Client: What surface does this antibody Fv cover on the target, a transporter associated domain-containing protein from Massilia?

Target: MAAGSWLLDGDLPLARLRELLGIGLALPGEASGAYQTLAGFVLEQLGHMPAASDRFVWERYRFEVVDMDRHRIDRVLVSELGEAGGTAPAQPR

Starting Fv: VH: EVQLEESGPELVRPGTSVKISCKASGYNIKDHLIGWVKQRPGHGFEWIGDIFPPNGKTTNNEKFRGKAILTADTSSSTAYMQLSSLTSEDSAVYFCARSDWRIKSPDYWGQGTSVTVSS VL: DIVLTQAAFSNPVTLGASASISCRSSKSLLDGDGIQLLYWYLQKPGQSPQLLIYQGSNRFSGAPDRFSGSGSGTDFTLRISRVEAEDVGVYYCAQDDGKRPTFGGGTKLEIK

Modelled complex:
């Protein structure tokens, strides 16, 4: 099965991200109200000023900053790590 | 302690260029944007642009396109702004300021550089 | 551009009294993460601006606790609960939505 890949706006609401990825549970920090957008989730995970090519793995997904608008995350590439993937670190394909 | 130290006052003639420096200390210059702001009496504060020093990416206010060029040297922890083709409209105090990525706005400012353009 | 409107002068206050400074935005400053992207700066005579309040209501490090920010969307207020002589200066609201930051025209605090 081919892995999915999505180029998403940083302002995408997390509810829409969960719907898109088929995730039933809230993302880390979502229930506490710490952030409500894809950009907010990415900032929390990175913990520093983002730049293009910054990336991390969460669950079976890889998140990569594609474009910045000053301090705002504009575009994020989200990739599914294949059917065998889980919480493992990102693996280049 | 975060500090931004700007170069001293400039008295210059119309048509010339000037380069203002902004030396950062007390933090890693690679972790924050550095922005530049113009202040004139009667015109308030105007954002000129900012730079992310690690990769040199700039974003400029359209009003200052062709007027201001922003650069940075991470090895010396210094950002620069060059103003070209100076006119009396460029006479102002120019501030550099650090923007914190969590606060998302300037949190520490330089002392300001006065530029006076006179014939 | 987002326009921020401030009156040029506060109502004069006596030392120890409360003062309020208003800022109105031409557009809501609430971002997608629920943050009010509104900032308050004080510029004392001959000095650079100093950040007092960030994101609507949070006091920046070193700002006295007599300063507080409130409001949401398009209407914001900076309150100084016990004005001191050192509070004299011009108070600016500012916004930074990640695209093009803008500043209010400033409100001069006057002590009678």
């Amino acid at each position: 099965m081919a892995a999915g890949s999505w180029l998403l706006d940083g302002d995408l609401p997390l509810a829409r991200l969960r719907e898109l990825l088929g995730i039933g549970l809230a993302l880390p920090g979502e229930a506490s109200g710490a952030y409500q957008t894809l950009a907010g989730f990415v900032l929390e995970q990175l913990g520093h000023m983002p730049a293009a090519s910054d990336r991390f793995v969460w669950e079976r997904y890889r998140f990569e900053v594609v474009d910045m608008d000053r301090h705002r995350i504009d575009r994020v590439l989200v990739s599914e790590l294949g059917e065998a993937g889980g919480t493992a670190p990102a693996q280049p394909r | 302690e975060v500090q931004l130290e700007e170069s001293g006052p400039e008295l210059v003639r119309p048509g010339t260029s000037v380069k203002i420096s902004c030396k950062a200390s007390g933090y890693n210059i690679k972790d924050h944007l550095i922005g530049w702001v113009k202040q004139r009496p009667g015109h308030g504060f105007e954002w000129i642009g900012d730079i992310f020093p690690p990769n040199g990416k700039t974003t400029n206010n359209e009003k200052f396109r062709g007027k201001a060029i922003l650069t940075a040297d991470t090895s010396s922890s210094t950002a620069y702004m060059q103003l070209s083709s100076l006119t009396s409209e460029d006479s102002a105090v120019y501030f550099c300021a650090r923007s914190d990525w969590r606060i998302k706005s300037p949190d520490y400012w330089g002392q300001g550089t006065s530029v006076t353009v006179s014939s | 551009d987002i326009v921020l409107t401030q009156a040029a002068f506060s109502n004069p206050v006596t030392l120890g009294a409360s003062a309020s400074i208003s800022c109105r935005s031409s557009k809501s400053l609430l971002d997608g993460d629920g943050i009010q992207l509104l900032y308050w700066y004080l510029q004392k005579p001959g000095q650079s601006p100093q950040l007092l309040i960030y994101q609507g209501s949070n006091r920046f490090s070193g700002a006295p606790d007599r300063f507080s920010g409130s409001g949401s969307g398009t209407d914001f207020t900076l309150r100084i609960s016990r004005v001191e002589a050192e509070d004299v200066g011009v108070y600016y609201c500012a916004q930074d939505d990640g695209k093009r930051p803008t500043f209010g025209g400033g409100t001069k605090l006057e002590i009678k």

Consultant: Mainly three stretches: Y35 to T37, L43 to M49, and D67 to H71. Target residues have no prefix, while H: and L: mark the antibody's heavy and light chains, each numbered sequentially. All structures and binding outcomes here are computed, not measured. Each round builds on the template, the best design so far.

Client: Where does H:L33I/L:D33S stand relative to the starting template?

Consultant: Far behind in predicted binding. In the template, H:L33 in CDR-H1 rests against M49, R70 and H71, while L:D33 in CDR-L1 hydrogen-bonds to Q36 and T37. The variant cannot be placed reliably, and neither substitution can be blamed alone.

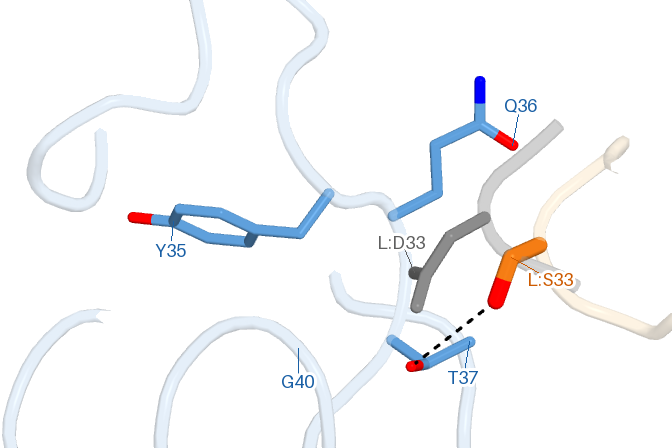
L:D33S beside Y35, Q36, T37 and G40, with the old side chain gray, the new one orange and target residues blue. Throughout, dashed lines are the polar contacts of just the one model drawn; the text goes by what most predictions agree on, which may be fewer bonds.

Client: Would one anticipate H:P54F binding less well than the template?

Consultant: No, better binding is predicted. The CDR-H2 proline makes no lasting contact, whereas phenylalanine reaches A51 and R93, probably because its ring projects farther. It joins the template.

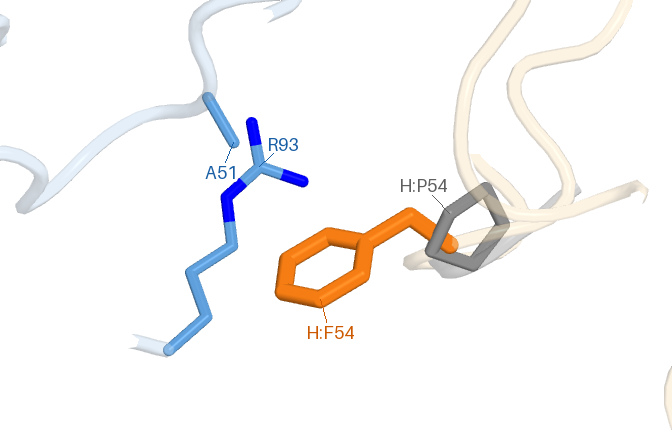
H:P54F with A51 and R93.

Client: Would I regret ordering H:T59L/L:D33A/L:D97G?

Consultant: Probably; predicted binding gets much worse. Alanine cannot make the side-chain hydrogen bonds of L:D33. However, H:T59 also lies against R70, and L:D97 grazes R72. With no dependable model of this complex, the cause stays open.

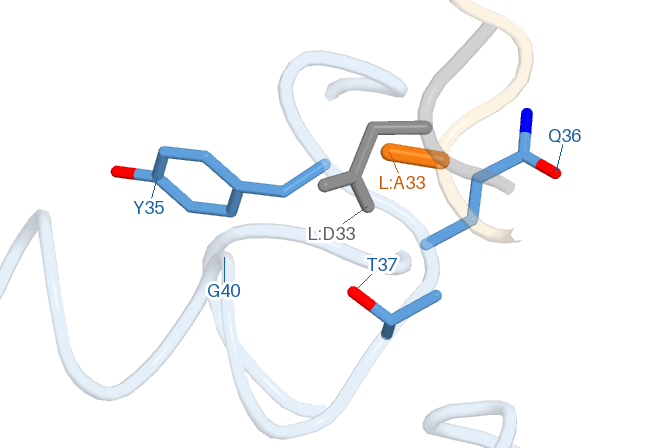
L:D33A with Y35, Q36, T37 and G40.

Client: What's the binding outcome of H:S99D/L:D33E?

Consultant: A predicted improvement, so both are kept. In CDR-H3, where serine has no steady partner, H:D99 forms a salt bridge with R70 and a hydrogen bond with H71. The longer L:E33 retains aspartate's bonds, engages Q36 more fully and reaches the G40 backbone. These gains seem to outweigh the loss of hydrogen bonds from H:K104 and L:D96 to H71, though each substitution's share is unknown.

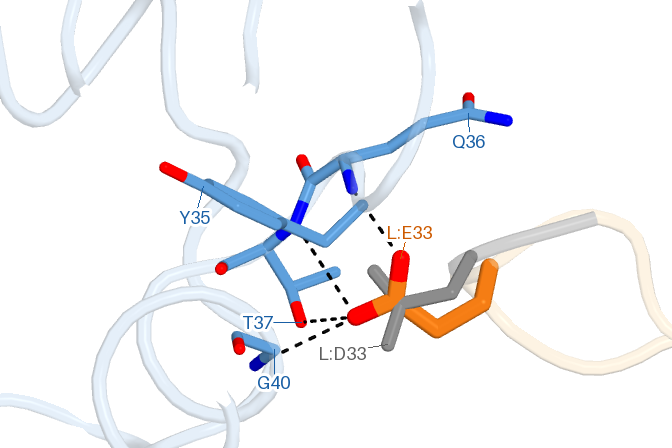
L:D33E with Y35, Q36, T37 and G40.

Client: Where does H:T59E/H:W101Y/L:E33N stand against the template?

Consultant: Behind it, by prediction. H:E59 still leans on R70. In CDR-H3, H:Y101 keeps most of tryptophan's packing and adds hydrogen bonds to the G47 and H48 backbones. L:N33 loses Y35 and G40. The smaller ring or the shorter, neutral amide could be costly, but nothing is isolated.

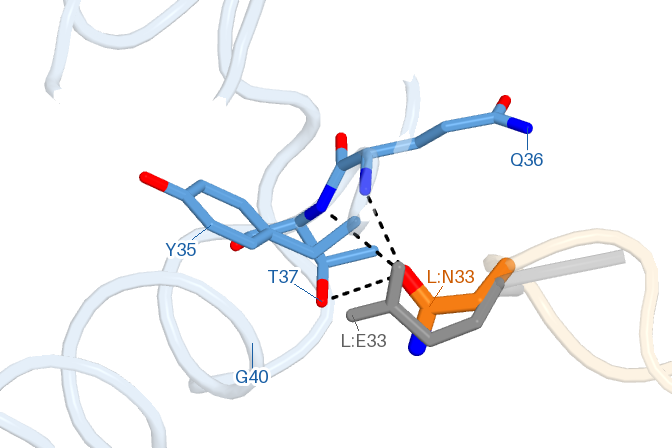
L:E33N with Y35, Q36, T37 and G40.

Client: Should I anticipate weaker binding from H:W101Q?

Consultant: Yes, much weaker binding is predicted. Tryptophan spreads across L43, G47, H48 and M49, while the glutamine variant finds no convincing placement. This largely nonpolar patch probably needs a broad ring, which a flexible amide cannot replace.

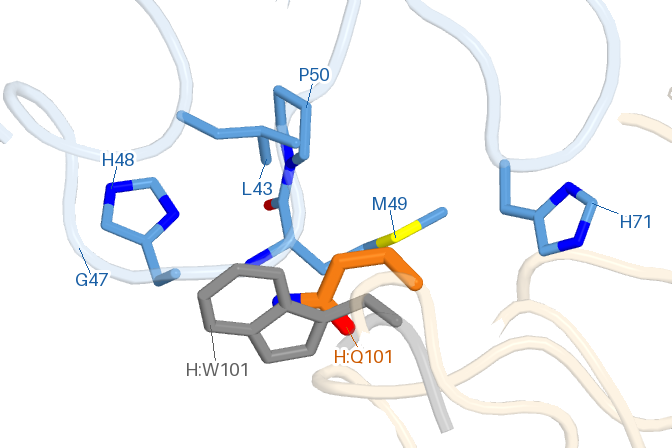
H:W101Q with L43, G47, H48, M49, P50 and H71.

Client: Is L:E33D/L:G98H something I'd regret ordering?

Consultant: Not really; predicted binding is about unchanged. Aspartate gives up the G40 bond, while L:H98 in CDR-L3 keeps its backbone bond to R70 and adds contact with R72. H:K104 also regains its backbone bond to H71. Gains may offset losses, and the template stays.

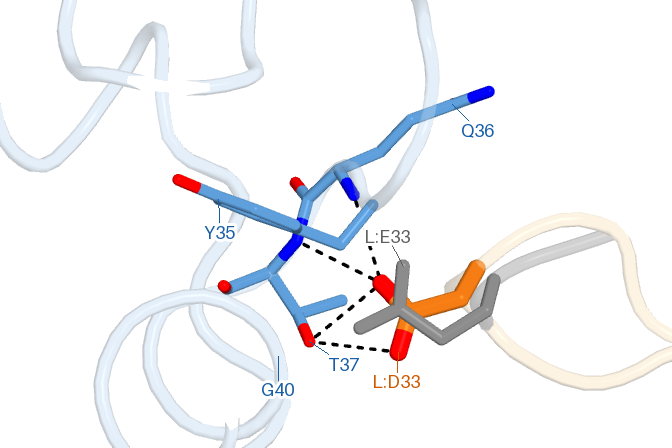
L:E33D with Y35, Q36, T37 and G40.

Client: What comes of L:E33S/L:G34A?

Consultant: A reduction in predicted binding. Serine keeps only a bond to the Q36 backbone, and L:A34 skims Q36 just as glycine does. The likelier cause is that serine is too short to span the site.

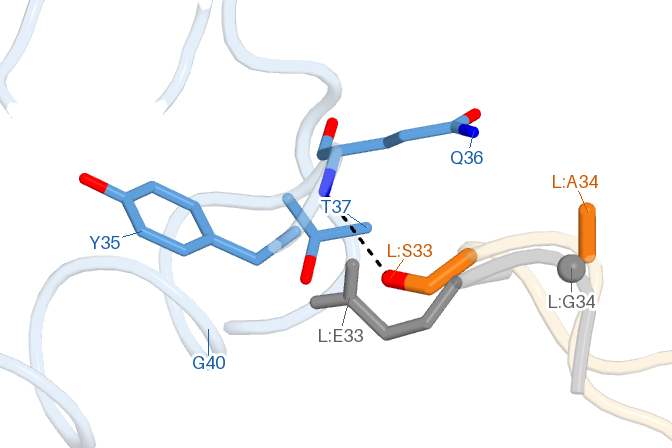
L:E33S/L:G34A with Y35, Q36, T37 and G40.

Client: Where does H:K104L/L:G32P/L:G56A stand?

Consultant: Ahead in predicted binding, and it becomes the template. H:L104 sits against H71 as lysine does, without the charge. L:P32 meets D11, and neighbouring L:D31 gains a salt bridge with R72, perhaps because proline restrains CDR-L1. Neither L:G56 nor L:A56 holds a contact. The credit belongs to the set.

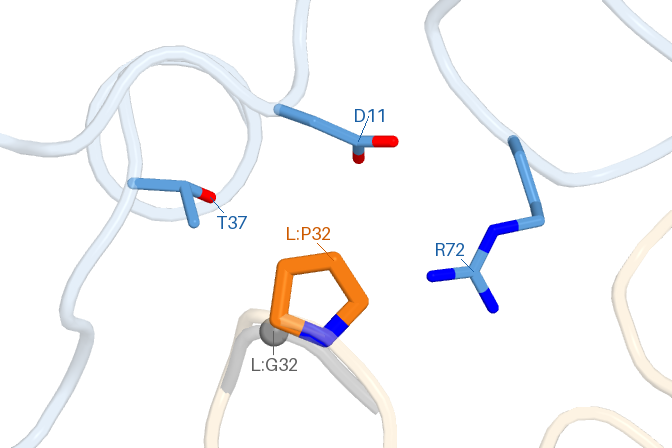
L:G32P with D11, T37 and R72.

Client: Would one expect H:F52E to bind less well?

Consultant: Yes, weaker binding is expected. This CDR-H2 phenylalanine lies against M49, whereas glutamate only brushes M68 and R70. It apparently gives up hydrophobic packing without finding a salt bridge.

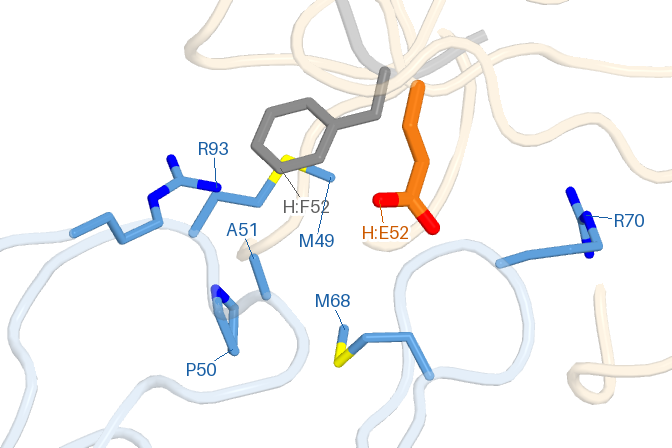
H:F52E with M49, P50, A51, M68, R70 and R93.

Client: Would I regret H:D31V?

Consultant: Probably; modelled binding gets worse. Both side chains at this CDR-H1 position scarcely reach M49, so the contacts don't explain the drop.

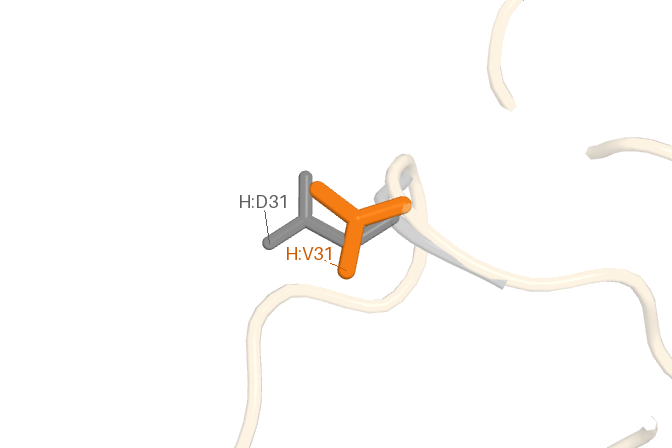
H:D31V, with no target residue near enough to draw.

Client: What does H:D50R/H:D99E do to binding?

Consultant: A large reduction is predicted. Both template aspartates form salt bridges with R70. H:D50R would put a positive charge beside it, and H:D99E lengthens its other partner. Repulsion and crowding are plausible, but the variant's placement is uncertain and the effects cannot be separated.

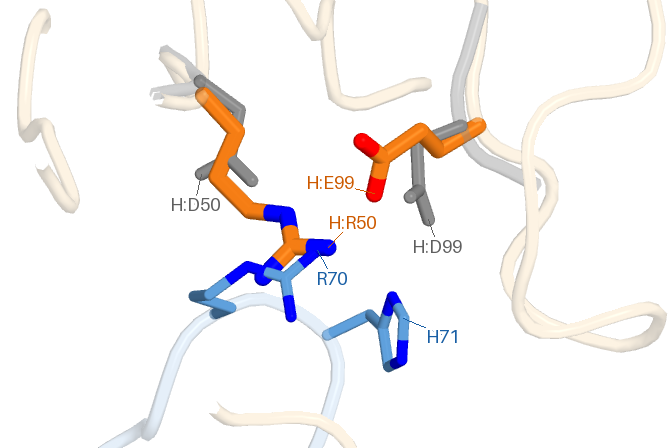
H:D50R/H:D99E laid onto the template's pose, with R70 and H71.

Client: How does H:F52Y compare with the template?

Consultant: Level in predicted binding, so it isn't adopted. Tyrosine keeps the M49 contact, touches A51 and hydrogen-bonds to the M49 and P50 backbones. The ring seems to be what counts, and the new bonds may merely replace bonds to water.

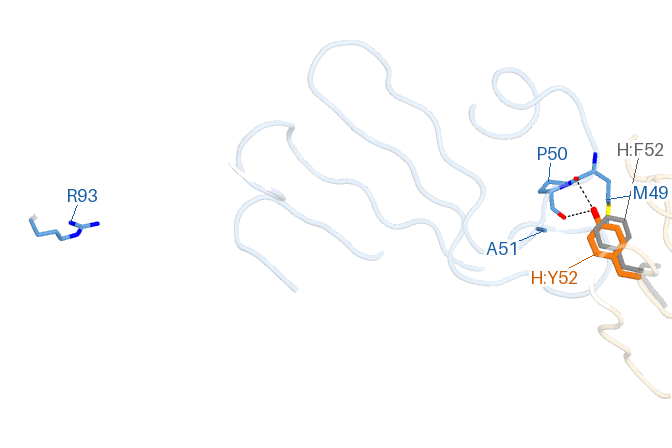
H:F52Y with M49, P50, A51 and R93.

Client: Would you anticipate weaker binding from L:P32G/L:E33D/L:G98Y?

Consultant: Yes, that is the prediction. The reversions lose the D11 contact and the G40 bond. L:Y98 reaches R72 but, unlike histidine in the earlier round, drops the backbone bond to R70. Any of these losses could contribute.

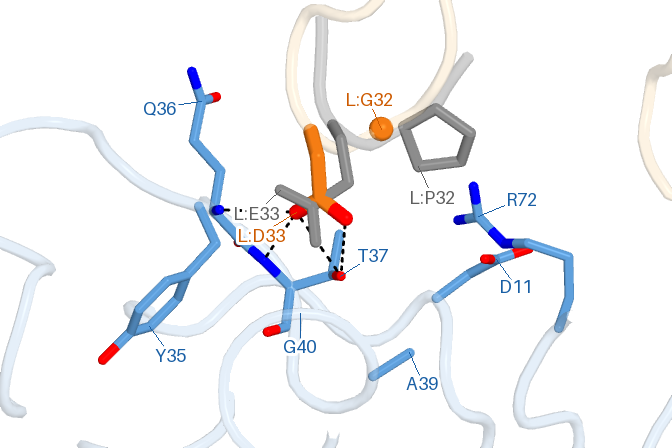
L:P32G/L:E33D with D11, Y35, Q36, T37, A39, G40 and R72.

Client: Is L:F60A an order I'd regret?

Consultant: Not really; computed binding hardly moves. Neither residue at this CDR-L2 position engages the target steadily, and the template keeps phenylalanine.

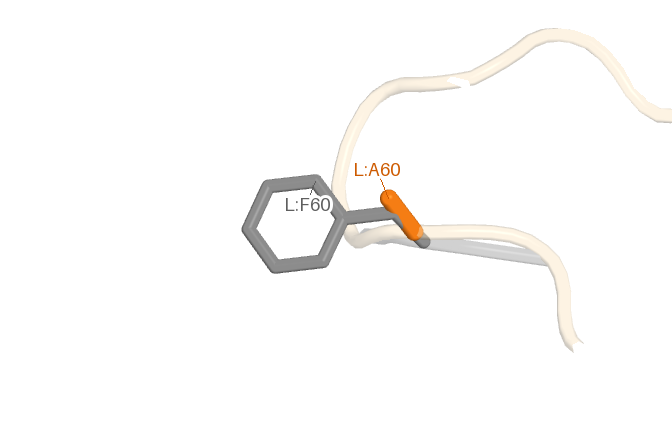
L:F60A, with no target residue near enough to draw.

Client: What's the outcome of H:N28D/H:F52Y?

Consultant: No meaningful shift is predicted, so neither is kept. H:D28, like asparagine, has no stable contact. Tyrosine again bonds to the M49 and P50 backbones, and here to R93 too, without evident benefit.

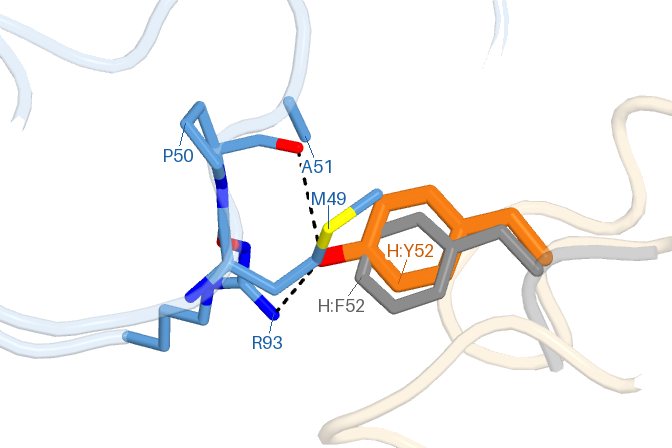
H:F52Y beside M49, P50, A51 and R93.

Client: Which design comes out best overall?

Consultant: The one carrying H:P54F/H:S99D/H:K104L and L:G32P/L:D33E/L:G56A. Its interface is confidently modelled, and it is predicted to bind far better than the start.

Its sequence: VH: EVQLEESGPELVRPGTSVKISCKASGYNIKDHLIGWVKQRPGHGFEWIGDIFPFNGKTTNNEKFRGKAILTADTSSSTAYMQLSSLTSEDSAVYFCARDDWRILSPDYWGQGTSVTVSS VL: DIVLTQAAFSNPVTLGASASISCRSSKSLLDPEGIQLLYWYLQKPGQSPQLLIYQASNRFSGAPDRFSGSGSGTDFTLRISRVEAEDVGVYYCAQDDGKRPTFGGGTKLEIK

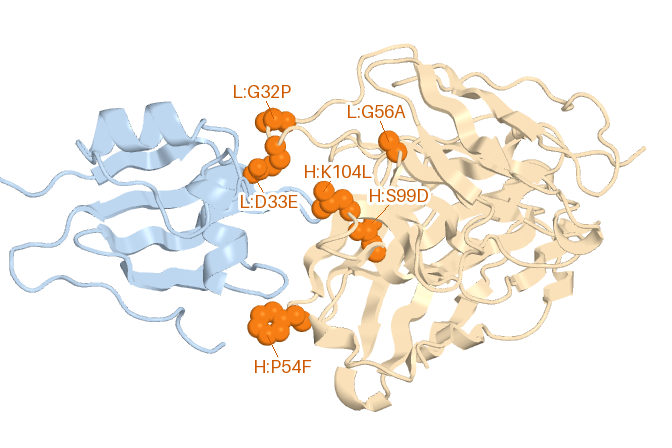
The whole final complex, with the target pale blue, the binder pale orange and side chains that differ from the start as orange spheres.

Client: So what does this target want from a binder?

Consultant: The predictions favor acidic side chains around R70, supplied by H:D50, H:D99 and L:D96, with H:L33, H:W47, H:T59 and L:P101 enclosing it. Nearby, H:K57 pairs with D67 and L:D31 with R72. They favor aromatic rings too: H:W101 across L43 and G47 to M49, phenylalanine or tyrosine at H:52 against M49, and H:F54 against A51 and R93. In CDR-L1 they lean toward L:E33, long enough to bond with Q36, T37 and G40, and L:P32 beside D11, though neither is tested alone.

Avoid replacing the rings at H:52 and H:101 with flexible polar side chains. Short neutral residues at L:33 and positive charge beside R70 also look unfavorable, on evidence from combined substitutions. Keep H:D31 despite its faint contact, and don't assume that extra hydrogen bonds improve predicted binding.